The target is bacterial acetolactate synthase.

Target sequence: MKIIKQVTVFLQNEAGRLEELTEILGKNDINISAISVAEAAEFGIARMIVEDYEKAVRVLKERELSVNLVEVLCVETPDTSGALYEVLKRLSSAGINVSYMYGYSNNGTAPMIMKVNDPHRALTILNM

Starting binder sequence: SPLLEVIRFLLNLFKQDGVISEDEDVDQAEEIVARLSEDSREYFNTGVKQFEEKLKKLEEENQ

Nothing here was measured in an experiment; all structures and binding effects are computational predictions.

## Round 1: Q16R

The first change was Q16R, in helix 1 of the binder, where Q16 made a hydrogen bond to target R47. The variant was predicted to preserve affinity, so the starting design remained the running best. The arginine could not be placed with confidence, which left the tie without a structural explanation.

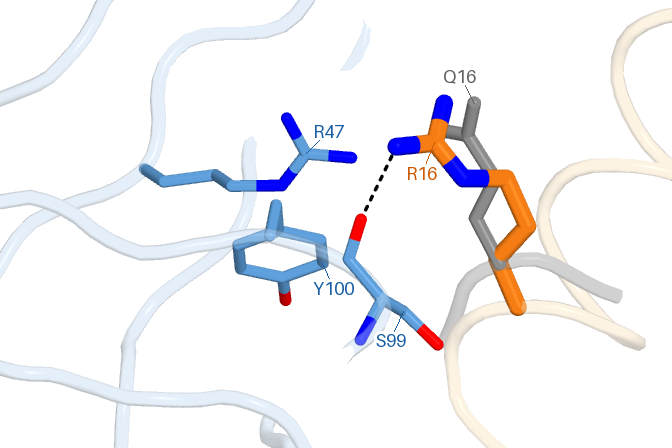
Q16R beside target R47, S99 and Y100, with the old side chain in gray, the new one in orange and target residues in blue. Throughout, dashed lines are the polar contacts of just the one model drawn; only those that persist from model to model count as bonds in the text.

## Round 2: K54R

K54R changed a helix 3 lysine that lay against target Q12 and formed a salt bridge with target E42. In the prediction, this seemed not to matter for binding, and the lysine stayed. The arginine kept both interactions and added a hydrogen bond to the backbone of target E42. One long, positive side chain probably served about as well as the other.

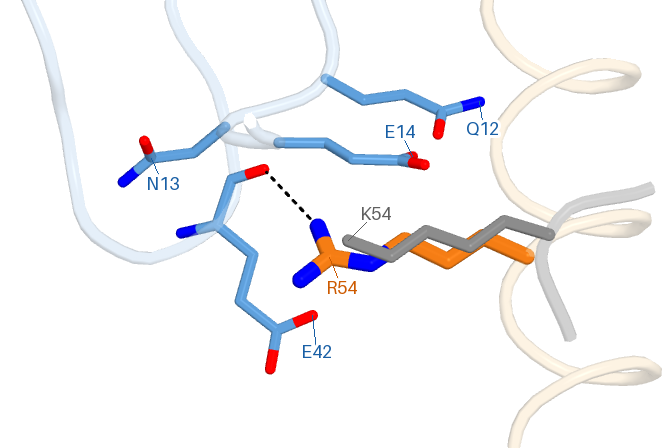
K54R with target Q12, N13, E14 and E42.

## Round 3: L13F/K54L

L13F/K54L replaced binder L13, which touched target I45, together with the same lysine beside target Q12 and E42. Against the running best, the variant tied on predicted affinity and was set aside. Binder F13 reached target A38, I45 and R47, while L54 lost the salt bridge and only grazed its neighbors. A gain may have offset a loss, or neither change may have mattered much.

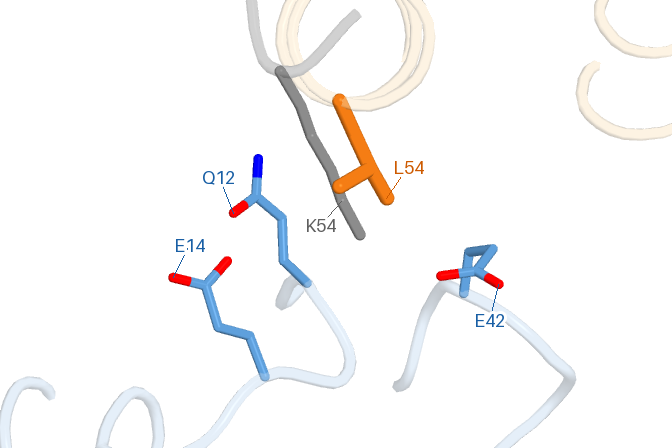
K54L with target Q12, E14 and E42.

## Round 4: F9L/D39S

F9L/D39S altered helices 1 and 3. Binder F9 rested against target F10, A40 and F43, whereas D39 made only glancing contact with target K61 and N68. The pair was computed to leave affinity about unchanged and was not carried forward. Neither new side chain had a reliable modelled position, so the contacts did not explain why losing the aromatic ring was tolerated.

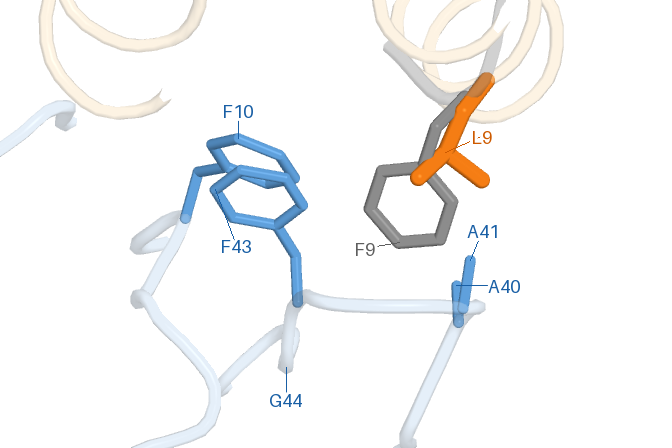
F9L among target F10, A40, F43 and G44.

## Round 5: Y43F

Y43F removed the hydroxyl from a helix 3 tyrosine that packed against target F10, S66, V67 and N68 and made a backbone hydrogen bond to S66. The change was predicted to help binding greatly, and the variant became the running best.

The phenylalanine retained all of those contacts, and binder V6 now also touched target F10. A buried hydroxyl is costly unless it finds a partner to replace water, and the tyrosine's hydrogen bond to S66 did not use it. A plain aromatic ring probably suited the nonpolar surface around target F10 better.

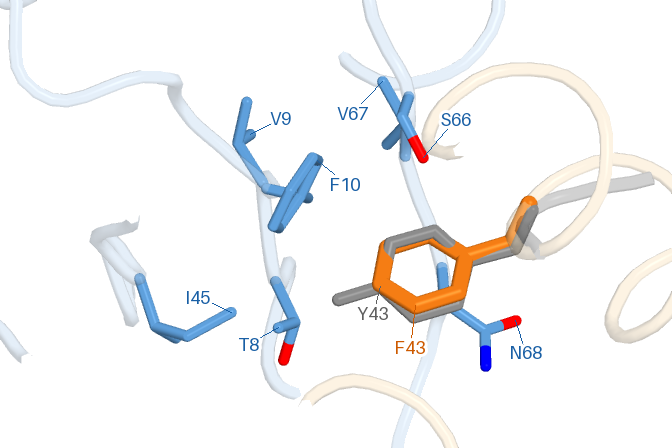
Y43F with target F10, I45, S66, V67 and N68.

## Round 6: E5P

E5P came near the start of helix 1, where binder E5 leaned on target F43. The variant beat the running best on predicted affinity, and P5 was carried forward. The proline touched the same ring, while elsewhere binder K54 lost its salt bridge to target E42. Proline is often tolerated in the first turn of a helix, and its nonpolar ring was plausibly a better neighbor for phenylalanine than a charged glutamate.

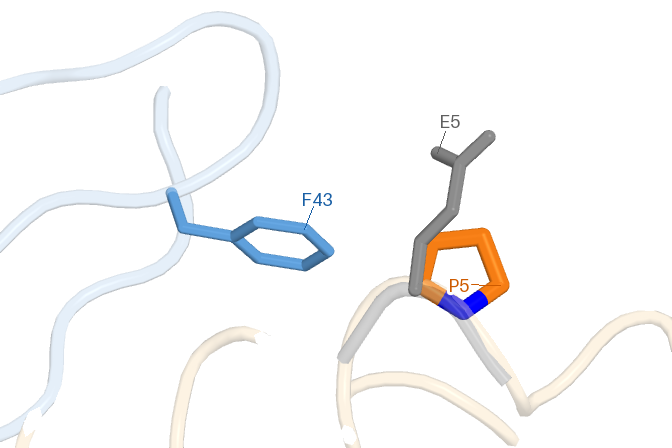
E5P next to target F43.

## Round 7: K54R with P5 present

K54R was tried on the updated binder, in which K54 contacted only target Q12. It was predicted to be neutral for affinity and was not kept. The arginine lay against target Q12 and E14 and hydrogen-bonded to the backbone of target N13. These added polar contacts may have done little more than replace interactions with water.

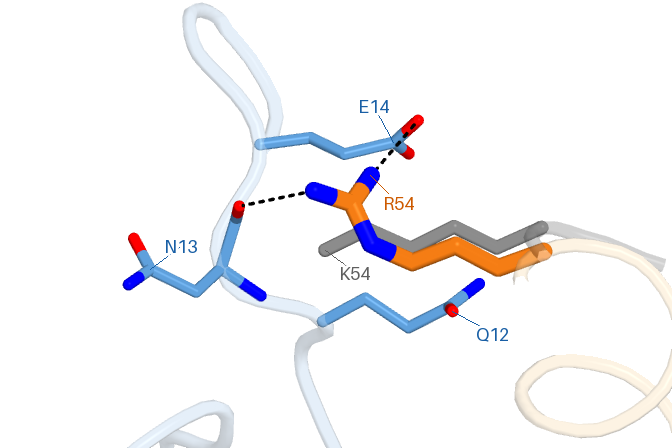
K54R alongside target Q12, N13 and E14.

## Round 8: L13V

L13V shortened the helix 1 side chain that rested on target I45. By computation it appeared to help binding, and V13 joined the running best. The valine still touched I45, and binder D17, a helical turn away, gained a hydrogen bond to target T8. The smaller side chain may have let this end of the helix settle more snugly against the target's strands.

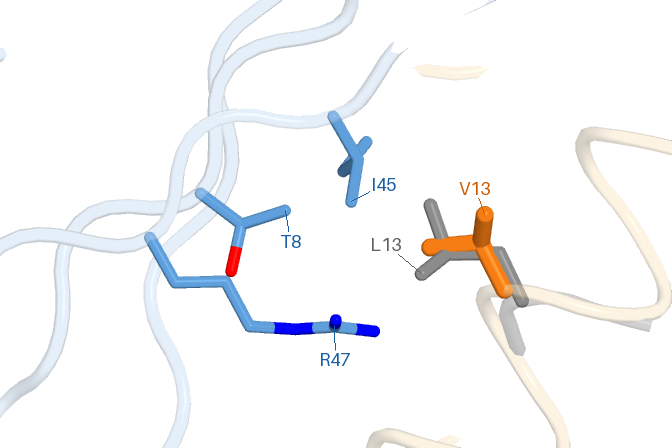
L13V with target T8, I45 and R47.

## Round 9: K54R with V13 present

K54R was next made in the valine-containing design, whose lysine again touched just target Q12. The variant drew level with the running best on predicted affinity, so K54 remained. The arginine also touched only Q12, consistent with the two residues being interchangeable here.

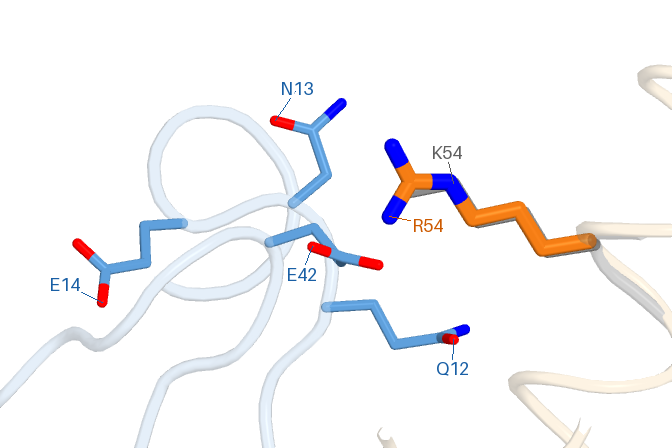
K54R near target Q12, N13, E14 and E42.

## Round 10: V6Y/D17N

V6Y/D17N changed both ends of helix 1. Binder V6 sat against target F10 and F43. Binder D17 formed a salt bridge with target R47, hydrogen bonds to T8 and Y100 and a backbone hydrogen bond to K115, and it packed against V70 and Y100. The pair was predicted to lower affinity sharply and was dropped.

Binder N17 lost the salt bridge, the bond to T8 and the packing against Y100. Binder Y6 left target F10, kept target F43 and hydrogen-bonded to target E42. Elsewhere, binder F9 reached target I45, and binder S40 lost a hydrogen bond to target N68. Removing the charge opposite R47 was a plausible cause, but so was the bulk of the tyrosine, and neither change was tested alone.

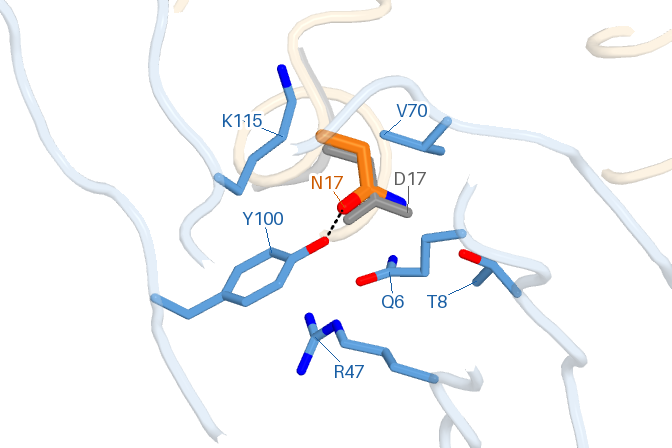
D17N among target T8, R47, V70, Y100 and K115.

## Round 11: F14L/D39Q

F14L/D39Q replaced binder F14, which only brushed target N68, and D39, which by now formed a salt bridge with target K61. Together the changes seemed to help predicted binding, and both entered the running best.

L14 still just brushed N68, and Q39 gave up the salt bridge for faint contacts with target V57, K61, V67, N68 and L69. Binder F43 gained target I45, while binder F9 and D17 stopped packing against target A40 and Y100, respectively. The helices may have shifted favorably, but the contacts did not clearly explain the gain, and neither change could be credited separately.

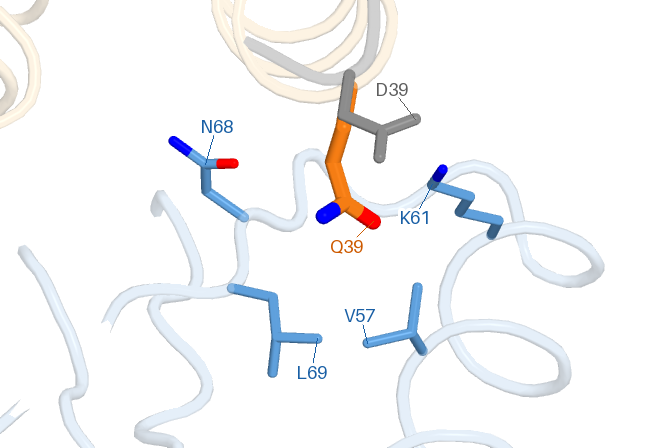
D39Q with target V57, K61, N68 and L69.

## Round 12: V6Q

V6Q put a polar amide where binder V6 touched target F10 and F43. The variant lost to the running best on predicted affinity and was discarded. The glutamine kept only target F43, and binder Q39 came to rest on target L69. An amide beside this aromatic patch probably shed water without gaining a hydrogen bond in return.

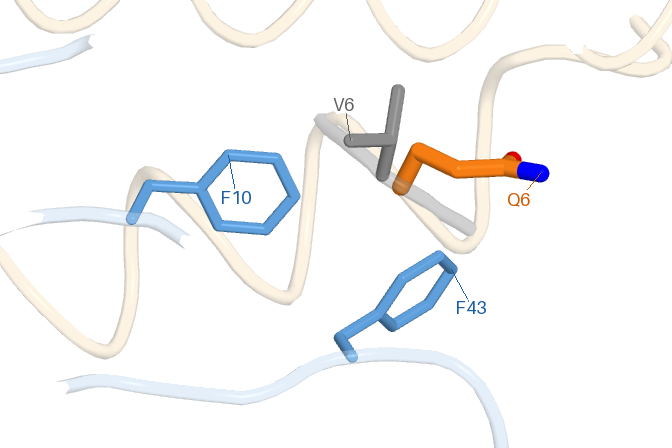
V6Q beside target F10 and F43.

## Round 13: E42D

E42D shortened a helix 3 glutamate of the binder that both packed against target K61 and formed a salt bridge with it. Computed affinity was about the same, and the glutamate was retained. The aspartate lost the packing but held the salt bridge, suggesting that side-chain length mattered little here.

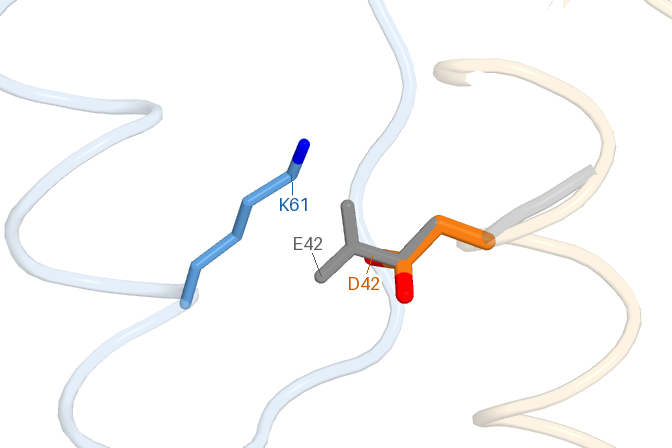
E42D opposite target K61.

## Round 14: V13Y

V13Y placed a large aromatic residue where binder V13 met target I45. It was predicted to hurt binding badly, so the valine stayed. The tyrosine reached target A38, I45 and R47. Binder F9 and D17 also gained packing, but binder F43 lost its contact with target I45.

The ring may have wedged the surfaces into a poorer fit despite the added contacts. Phenylalanine had touched the same residues without a net penalty in round 3, although against leucine and alongside another change, so the hydroxyl may also have contributed.

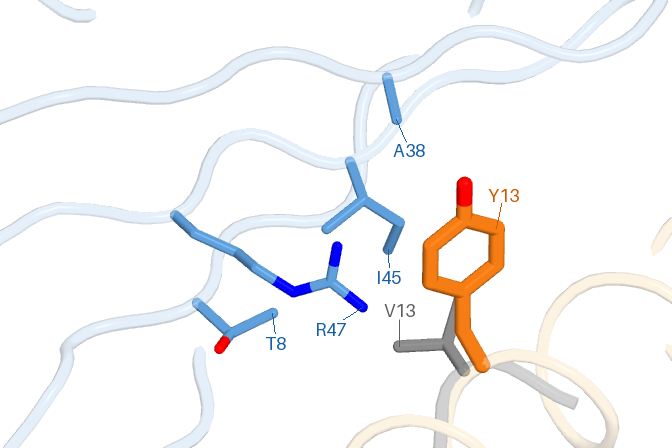
V13Y with target T8, A38, I45 and R47.

## Round 15: F51L

F51L changed a helix 3 phenylalanine that lay against target F43. On modelled affinity the variant tied with the running best, which kept F51. The leucine touched the same ring, and binder F9 regained target A40. A nonpolar side chain was apparently enough here, whether aromatic or not.

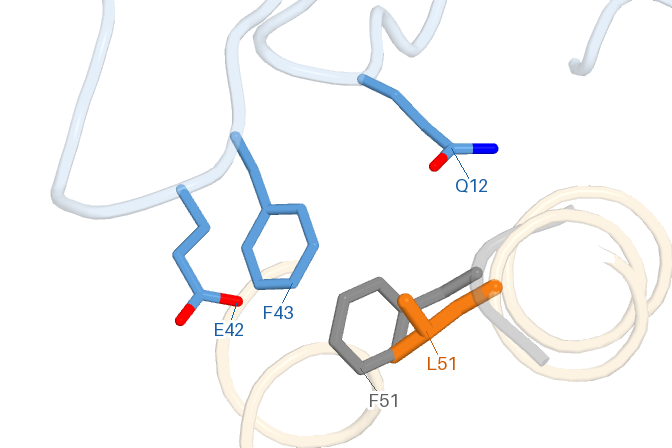
F51L near target Q12, E42 and F43.

## Round 16: V6A

V6A trimmed the binder valine that contacted target F10 and F43. The variant was predicted to preserve affinity and was not adopted. The alanine touched only target F43, and binder D17 again packed against target Y100. Since alanine and glutamine both lost F10, the penalty in round 12 more likely came from glutamine's polarity or size than from that missing contact.

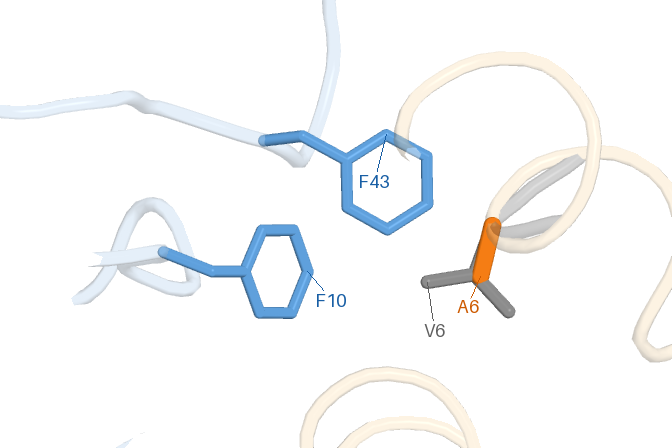
V6A beside target F10 and F43.

## Round 17: L10R

L10R introduced a charge in the middle of helix 1, where binder L10 rested on target F10. In the prediction it hurt binding severely, and the leucine was kept. The arginine still touched F10, and binder F9 and V13 gained packing. However, binder V6 lost target F10, and binder D17 lost its hydrogen bonds to target T8 and K115. Burying a charge in this nonpolar region was probably costly and may have displaced the helix.

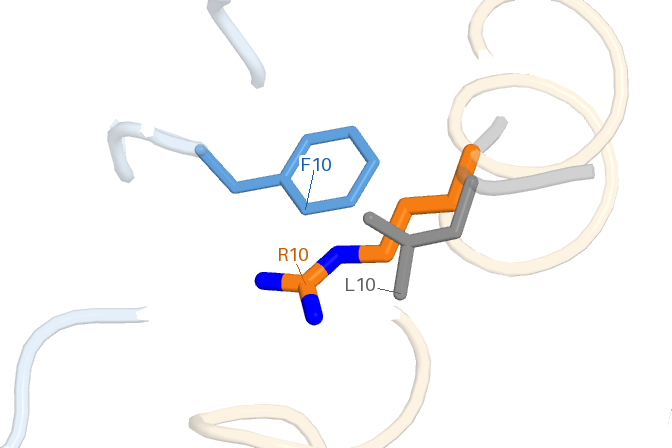
L10R against target F10.

## The final design

The best design overall was the one from round 11, carrying E5P/L13V/F14L/D39Q/Y43F. It was predicted to bind far better than the start, and its interface was modelled with confidence.

Final binder sequence: SPLLPVIRFLLNVLKQDGVISEDEDVDQAEEIVARLSEQSREFFNTGVKQFEEKLKKLEEENQ

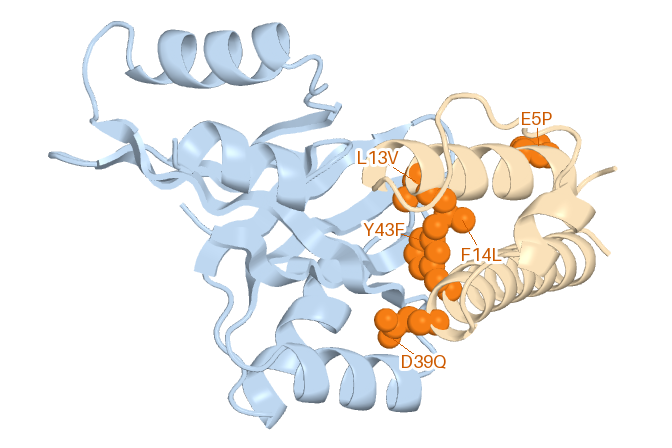
The whole final complex, with the target in pale blue, the binder in pale orange and side chains that differ from the start as orange spheres.

## What this target wants from a binder

The predictions favored a nonpolar face over target F10, F43 and I45, supplied by binder P5, V6, F9, L10, V13, F43 and F51. The clearest preferences were phenylalanine over tyrosine at binder position 43, leucine over arginine at 10, a compact valine at 13 and proline over glutamate at 5. Position 6 suited a small nonpolar residue, and position 51 accepted leucine or phenylalanine.

Beside this face, binder D17 linked target R47, T8, Y100 and K115, and its acid looked worth keeping, although its contribution was never isolated. In helix 3, binder S40, E42 and Q50 made polar contacts with target N68, K61 and Q12, respectively. Either acid served at binder position 42, and either lysine or arginine at 54. Binder L14 and Q39 were favored as a pair.

The predictions disfavored arginine at binder position 10, tyrosine at 13, glutamine at 6 and the V6Y/D17N combination. Overall, they rewarded nonpolar side chains of fitting size at the center of the interface more than extra hydrogen bonds at its edge.